The target is Npt, a 4'-phosphopantetheinyl transferase from actinomycetes. The site considered here combines helices, loops and a short stretch of strand, with charged residues alongside aromatic and aliphatic ones. The binder is a nanobody.

Target sequence: MIEALLPSAAVPVEAFSDIPGEAPYPGEEDLLVRAVEARRREFVTARRCAREALTRLGYAPAPIRPGPKREPLWPAGVVGSITHCAGYRAAAVARDTALAGLGIDAEPHEPLPDGVAGLVTTAGEPESLARLRAAHPGVHWDRLLFSAKESVYKAWYPLTGRWLGFEDAELSVDPAAGSFTARVLVDASRADGGPPLAALHGRWLVADGLVVTAVAVPRQP

Starting nanobody: EVQLVESGGGLVQPGGSLRLSCAASGFGESGSPMSWVRQAPGKGLEWIGRIGKDTSPAYNPSLESLVTISRDNSKNTLYLQMNSLRAEDTATYYCARLEPDLDGDPGDRFYWGQGTTVTVSS

Computed backbone of the complex, before any changes:
Amino acid sequence: MIEALLPSAAVPVEAFSDIPGEAPYPGEEDLLVRAVEARRREFVTARRCAREALTRLGYAPAPIRPGPKREPLWPAGVVGSITHCAGYRAAAVARDTALAGLGIDAEPHEPLPDGVAGLVTTAGEPESLARLRAAHPGVHWDRLLFSAKESVYKAWYPLTGRWLGFEDAELSVDPAAGSFTARVLVDASRADGGPPLAALHGRWLVADGLVVTAVAVPRQP
Amino acid sequence: EVQLVESGGGLVQPGGSLRLSCAASGFGESGSPMSWVRQAPGKGLEWIGRIGKDTSPAYNPSLESLVTISRDNSKNTLYLQMNSLRAEDTATYYCARLEPDLDGDPGDRFYWGQGTTVTVSS
Repeated sequence: MIEALLPSAAVPVEAFSDIPGEAPYPGEEDLLVRAVEARRREFVTARRCAREALTRLGYAPAPIRPGPKREPLWPAGVVGSITHCAGYRAAAVARDTALAGLGIDAEPHEPLPDGVAGLVTTAGEPESLARLRAAHPGVHWDRLLFSAKESVYKAWYPLTGRWLGFEDAELSVDPAAGSFTARVLVDASRADGGPPLAALHGRWLVADGLVVTAVAVPRQP
Repeated sequence: EVQLVESGGGLVQPGGSLRLSCAASGFGESGSPMSWVRQAPGKGLEWIGRIGKDTSPAYNPSLESLVTISRDNSKNTLYLQMNSLRAEDTATYYCARLEPDLDGDPGDRFYWGQGTTVTVSS
């Protein structure tokens, strides 16, 4: 499913269910000490997806530890992202020589809770969502916008080391192309010396009760 | 434990002013925007505005002249100042926070307080 949203340089692995009784990978047990069983299964499965993706890139299995903002810490030379929600777990990785950044997100395909759109939207987005709802009533565009901004932040944070709030990017969604562009409204400079991330580009799909979004930041020539 | 607790509600006369507070605790990330939302009796939720850690507040245009949002990061506290209150401002007022997920934490991303009630009546 998520493979359709990603460039060929990215290696995705997804799962639609958990393996009953699967033990956490050695060196990750401490991350689950207070987790309820459902959260434990999601974590274990998502990390297995990530390790399989890394193996396909030629990396030996290892614990995936969190960074200071709970981001997954990838081996040197790798960019990647992890997502999970009810009924779905996925990871995607790429060599940092092929992609500068990667973010993925999966959500249940349902509206955001009442009143939440104001927490997620900025600038012209409320008017854009109204037009999208009128033209394409079968999609919960508020949920899709939320998922797309999660994917943007996951790609953004490793390249910048900075916060990007929901108000800090204005998204433009193309329902026919299955794409979106995020226009960054704050300082877009990068830590790696690349050109500013003034815009990020992504793709989306709605299938099987899920919204899935992905952002890939190309490596500059 | 993540918690949002509103306070400062009560009975106020039309034309009066009131300041609400929201104390936030248990959040590991302090950069997320915080919002005020209200619900009048029998109505849906109405977004009032938001403020980020180091950004100016943004408001619902219909309420911008009536409210001021501020944030004290040292106390992890959000404030809503309301002036020239009218009977239609009678509502339960909530603070809310949306935490983006960078992976590895499958927790709830939408956090709401229990609310504080404001009644505007003579």

Every structure and outcome here is computed, not measured. Residues are numbered sequentially along each chain, without an antibody numbering scheme. Each variant is compared with the working design, the best one so far.

## Variant 1: E29V/R109K

What does E29V/R109K do to the interaction with the target?

It is predicted to loosen it. In the starting nanobody, CDR1 residue E29 forms a salt bridge with target K69 and rests against target W163. CDR3 residue R109 pairs with target E107 and E150 and lies against target F146. Valine removes a charge and lysine offers fewer hydrogen bonds than arginine, so either edit could be costly. The variant cannot be placed reliably on the target, leaving its contacts unknown, and both edits are dropped.

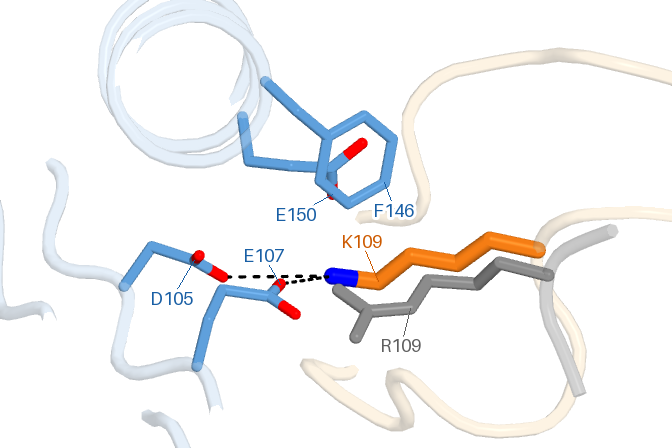
R109K near target E107, F146 and E150, with the old side chain gray, the new one orange and target residues blue. In every panel, a dashed line is a polar contact in that particular model; the text follows the consensus of the predictions, so the two can differ.

## Variant 2: D103E

Does the D103E variant retain less affinity than the working design?

No, its predicted affinity is about the same. In CDR3, D103 only grazes target R70 and I82. The longer glutamate keeps the charge and comes near more of the target, including R47, H84 and K154, but makes no firm contact. The edit is not kept.

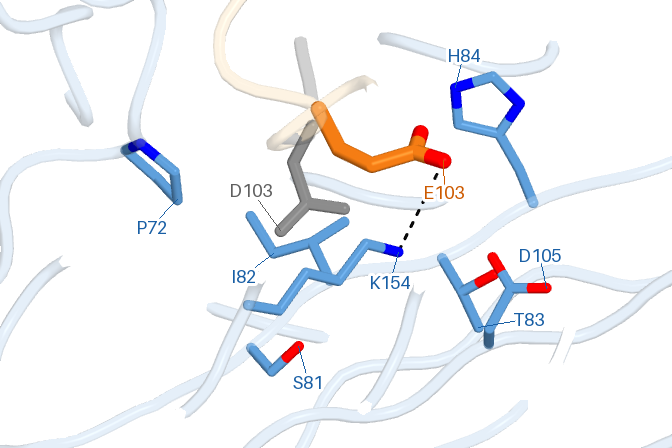
D103E beside target P72, I82, H84 and K154.

## Variant 3: S32Q/P106E

What is the predicted consequence of S32Q/P106E for binding?

Negligible. In CDR1, Q32 keeps serine's contact with target W163 and adds a hydrogen bond to it. In CDR3, P106 sits against target H84, which glutamate merely brushes. Elsewhere, binder K53 and D103 gain salt bridges to target D168 and R47 respectively, while binder R50 loses its hydrogen bond to target T122. Gains and losses may cancel, and the starting nanobody remains the working design.

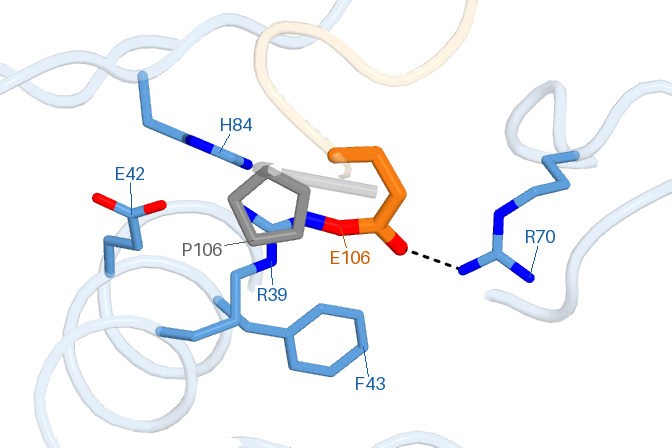
P106E with target R39, F43, R70 and H84.

## Variant 4: S32Y/K53R

Is it true that S32Y/K53R changes binding very little?

No, predicted binding improves. Binder Y32 lies against target W163 as serine does, and its ring plausibly offers the tryptophan a broader surface. Position 53, in CDR2, has no lasting target contact as either lysine or arginine. Binder W47 gains contact with target L119, while binder R50 loses its bond to target T122 and binder F110 leaves target F146. Neither edit is tested alone, so the credit cannot be assigned. Both are carried forward.

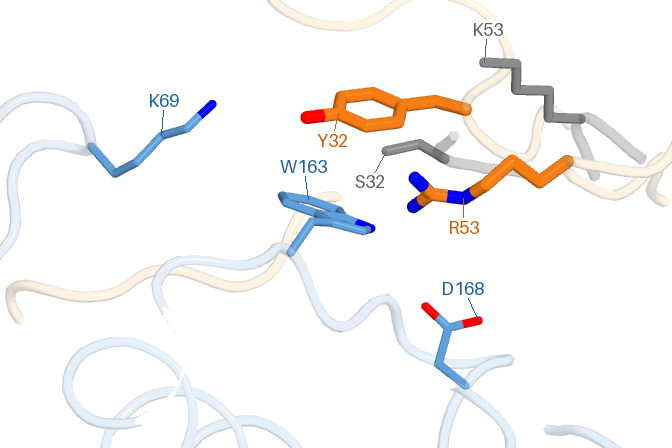
S32Y/K53R near target K69, W163 and D168, with the old binder laid onto the new pose.

## Variant 5: S35W/L98M

How does S35W/L98M alter the way the binder recognises the target?

Modelled recognition worsens sharply. CDR1 position 35 touches target L119 as either serine or tryptophan. In CDR3, L98 nestles against target L119, F146 and F166, whereas methionine meets only V120 and F166. Binder W47, R50 and P100 also lose contacts, although binder R53 and F110 gain some. The bulky tryptophan may crowd this hydrophobic patch, or methionine may fill it less well. Neither edit is kept.

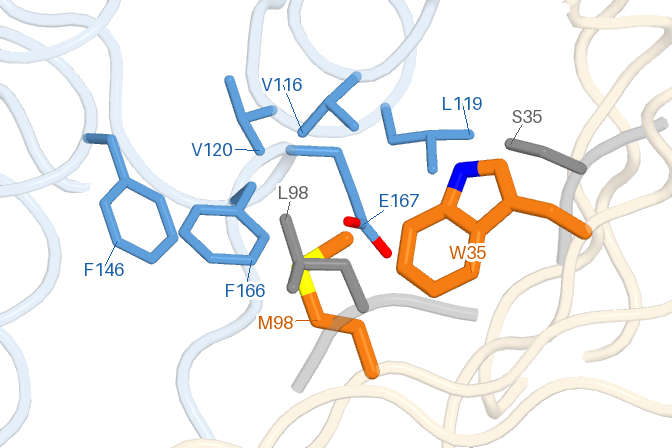
S35W/L98M among target L119, V120, F146 and F166.

## Variant 6: L102F

How does L102F change binding?

It erodes predicted binding. CDR3 residue L102 sits among target K69, E71, Y153, K154 and Y157. Phenylalanine keeps those neighbours and adds target R70 and P72, so the contacts do not explain the decline. The working design keeps its leucine.

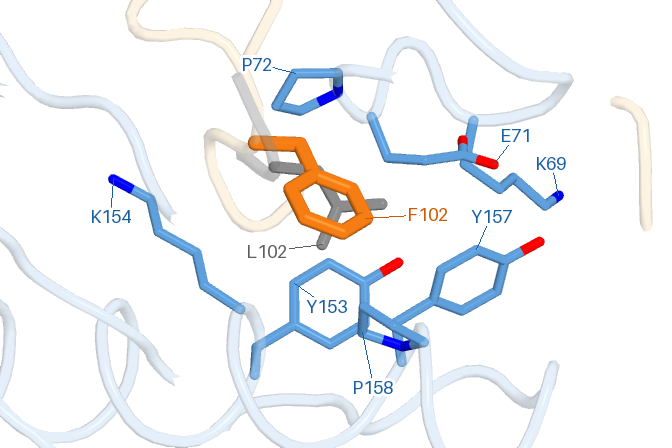
L102F among target K69, E71, P72, Y153, K154 and Y157.

## Variant 7: P33A

What does P33A do to the interaction?

It tightens the modelled interaction. This CDR1 position rests against target E167 both before and after the edit, so the contacts offer no clear cause. Alanine frees a backbone NH and lifts the constraint of the proline ring, which may let the loop settle more comfortably. P33A joins the working design.

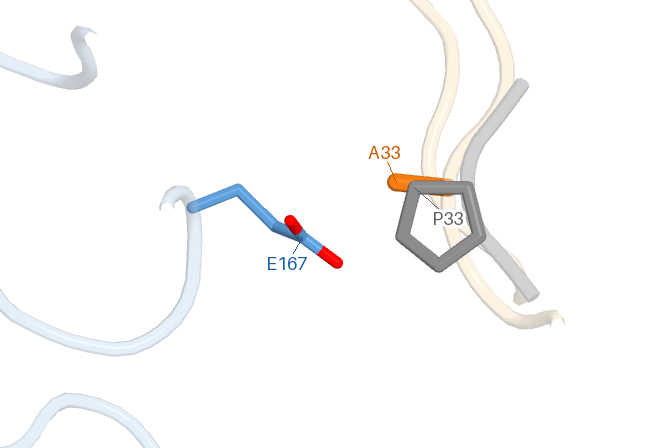
P33A next to target E167.

## Variant 8: R97W/D103N

Does the R97W/D103N variant retain less affinity than the working design?

Yes, it is predicted to retain less. In CDR3, R97 skims target L119 and W163, and tryptophan skims only W163. Binder N103 replaces aspartate's glancing contacts with a hydrogen bond to target R47 and packing against target R70. These apparent gains do not account for the result. Losing an acid near target arginines could matter, as could fitting a bulky ring at the base of the loop. Both edits are discarded.

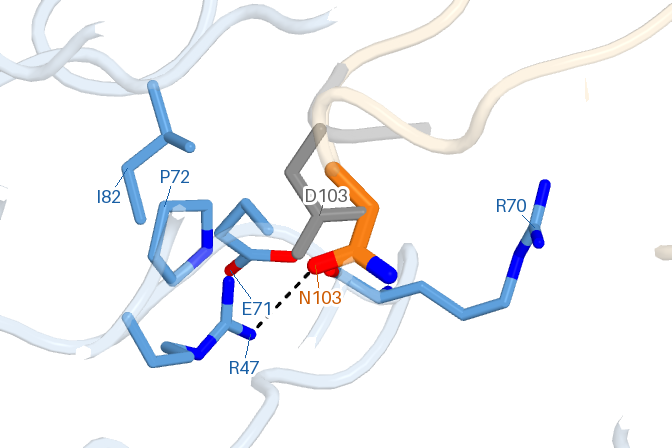
D103N with target R47, R70, P72 and I82.

## Variant 9: L102F/D103E

Which verdict describes the predicted effect of L102F/D103E on binding?

Improvement. Binder F102 again extends leucine's contacts to target R70 and P72, and now also makes a backbone hydrogen bond with target K154. Where binder D103 has only light contacts, E103 forms a salt bridge with target R47 and backbone hydrogen bonds with target R39 and H84. Binder S35 eases away from target L119.

On earlier working designs, L102F alone is unfavorable and D103E alone is neutral. The ring and the longer acid may therefore seat the loop cooperatively, though the changed background could also contribute. Both are carried forward.

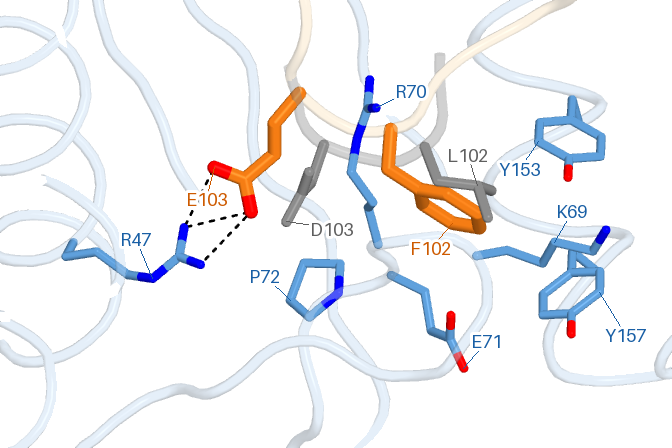
L102F/D103E among target R47, K69, R70, Y153 and Y157.

## Variant 10: P57T/P106L

Is it true that P57T/P106L makes little difference to binding?

No, computed binding improves. CDR2 position 57 makes no stable target contact with either side chain. P106 also lacks one in the working design, but leucine reaches target P113 and F146, a nonpolar surface that suits it. Binder D108 gains a salt bridge with target R39 as well. The leucine is the likelier contributor, although no variant isolates it. Both edits are kept.

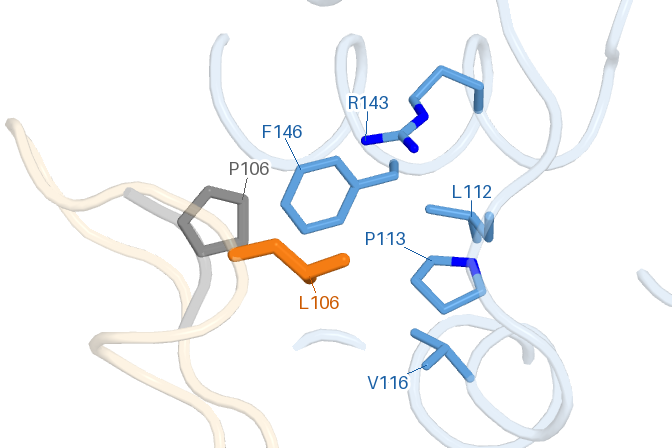
P106L near target L112, P113, V116 and F146.

## Variant 11: D101S/D108E

How does D101S/D108E alter recognition of the target?

Predicted recognition is essentially unchanged. In CDR3, S101 keeps the backbone hydrogen bond to target E150 but gives up aspartate's salt bridge with target R70. Binder E108 loses the bridge that D108 makes with target R39, and binder A33 loses a backbone hydrogen bond to target E167. Binder E103 switches from target R47 to R70, perhaps compensating in part. Neither edit is adopted.

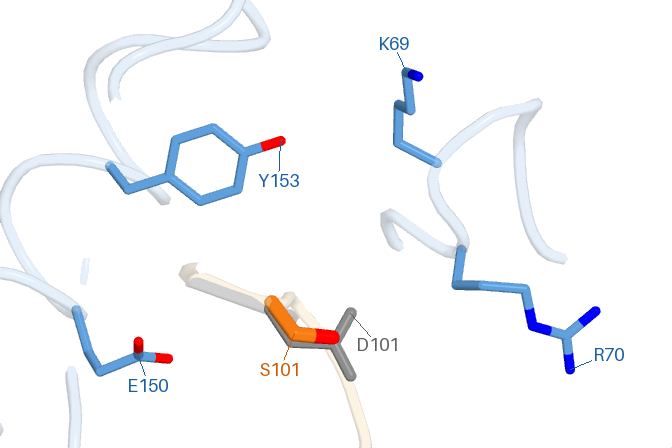
D101S beside target K69, R70, E150 and Y153.

## Variant 12: D108E

Briefly, how does D108E alone change binding?

It leaves predicted binding much as it is. Both acids form a salt bridge with target R39, whose flexible side chain can probably accommodate the extra length. The working design keeps D108.

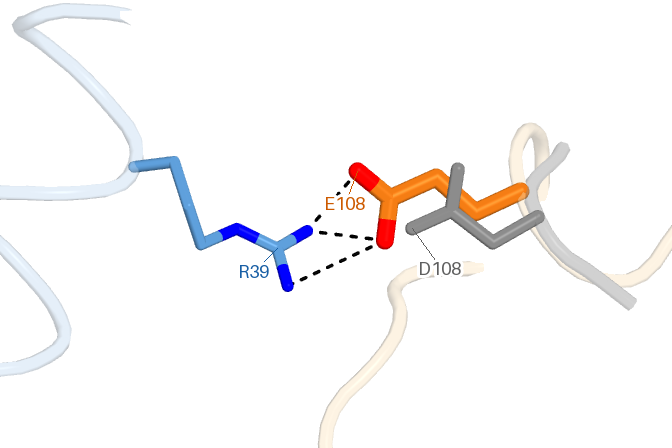
D108E next to target R39.

## Variant 13: S35M/P100L

What does S35M/P100L do to the interaction?

It is predicted to loosen it greatly. Binder M35 presses against target L119, which serine now hardly reaches. In CDR3, L100 keeps proline's contacts with target Y153, W163, G165 and F166 and adds E150. However, binder A33 loses its hold on target E167, with binder R53 bonding there instead, and framework L45 loses its backbone hydrogen bond with target G115. Extra bulk at position 35 may displace the binder, or the loop may need proline's rigidity. Both edits are dropped.

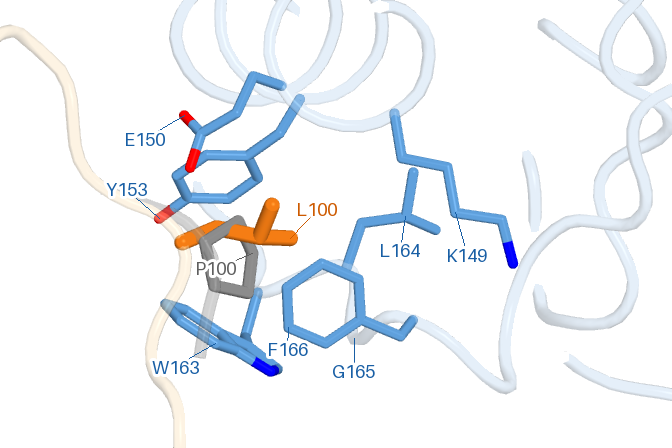
P100L among target E150, Y153, W163, G165 and F166.

## Variant 14: E103Y/D108I

Does the E103Y/D108I variant retain less affinity than the working design?

Yes, its predicted affinity is far lower. Binder E103 and D108 pair with target R47 and R39 respectively, and neither tyrosine nor isoleucine can form a salt bridge. Lost charge pairing is a plausible cause, but the modelled complex is too uncertain to show the new contacts. The edits are not kept.

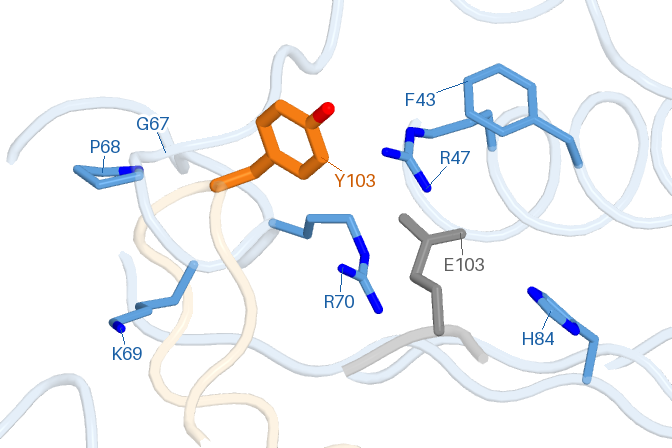
E103Y near target F43, R47, R70 and H84, with the variant laid onto the earlier design's pose.

## Variant 15: G107S/D108E

What is the predicted consequence of G107S/D108E for binding?

Negligible. CDR3 position 107 has no consistent target contact as glycine or serine, and binder E108 preserves aspartate's salt bridge with target R39. The working design stays as it is.

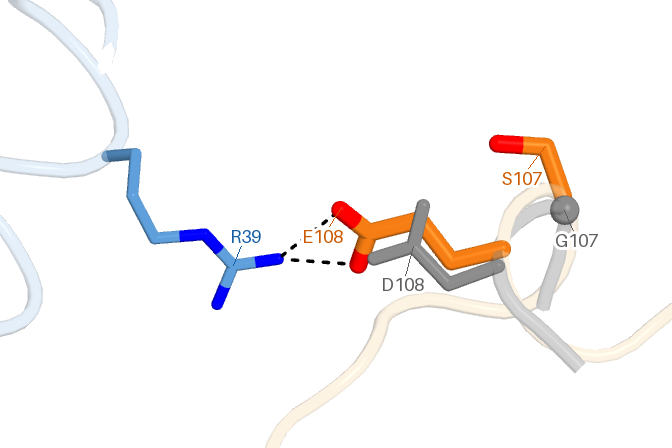
G107S/D108E shown with target R39.

## Which design fares best?

The best design carries S32Y/P33A/K53R/P57T/L102F/D103E/P106L. It is predicted to bind far better than the starting nanobody, and its interface is modelled with confidence.

Final sequence: EVQLVESGGGLVQPGGSLRLSCAASGFGESGYAMSWVRQAPGKGLEWIGRIGRDTSTAYNPSLESLVTISRDNSKNTLYLQMNSLRAEDTATYYCARLEPDFEGDLGDRFYWGQGTTVTVSS

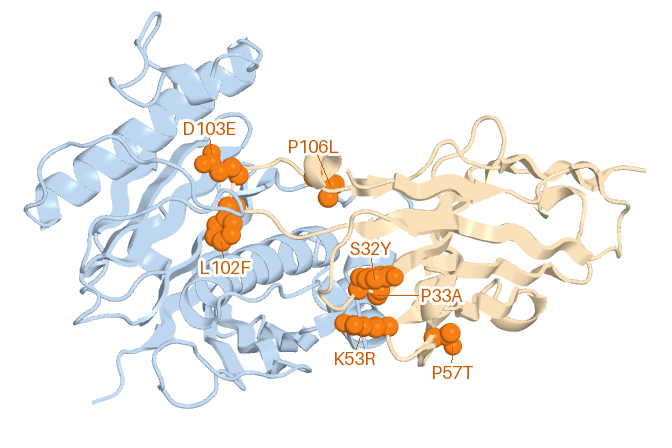
The whole final complex, with the target pale blue, the binder pale orange and side chains that differ from the start as orange spheres.

## What does this target want from a binder?

The predictions favor a CDR3 that combines nonpolar packing with acidic side chains. Binder L98 and P100 cover target L119, F146, Y153, W163 and F166, while binder L106 reaches target P113 and F146. Phenylalanine at binder position 102 lies by target Y153 and Y157, and is favored together with binder E103. Acids at binder positions 101, 103, 105 and 108 meet target R70, R47 and R39. Either acid serves at 108, and some salt bridges can be traded at little predicted cost.

Outside CDR3, binder L45, W47 and R50 hold the target stretch from G115 to T121. The predictions prefer alanine to proline at binder position 33, and favor binder Y32, beside target W163, when introduced with binder R53.

They disfavor replacing both binder E103 and D108 with bulky uncharged residues, as well as E29V/R109K and R97W/D103N. They also argue for keeping binder position 35 small and leaving L98 and P100 in place, although those positions are only tested in pairs.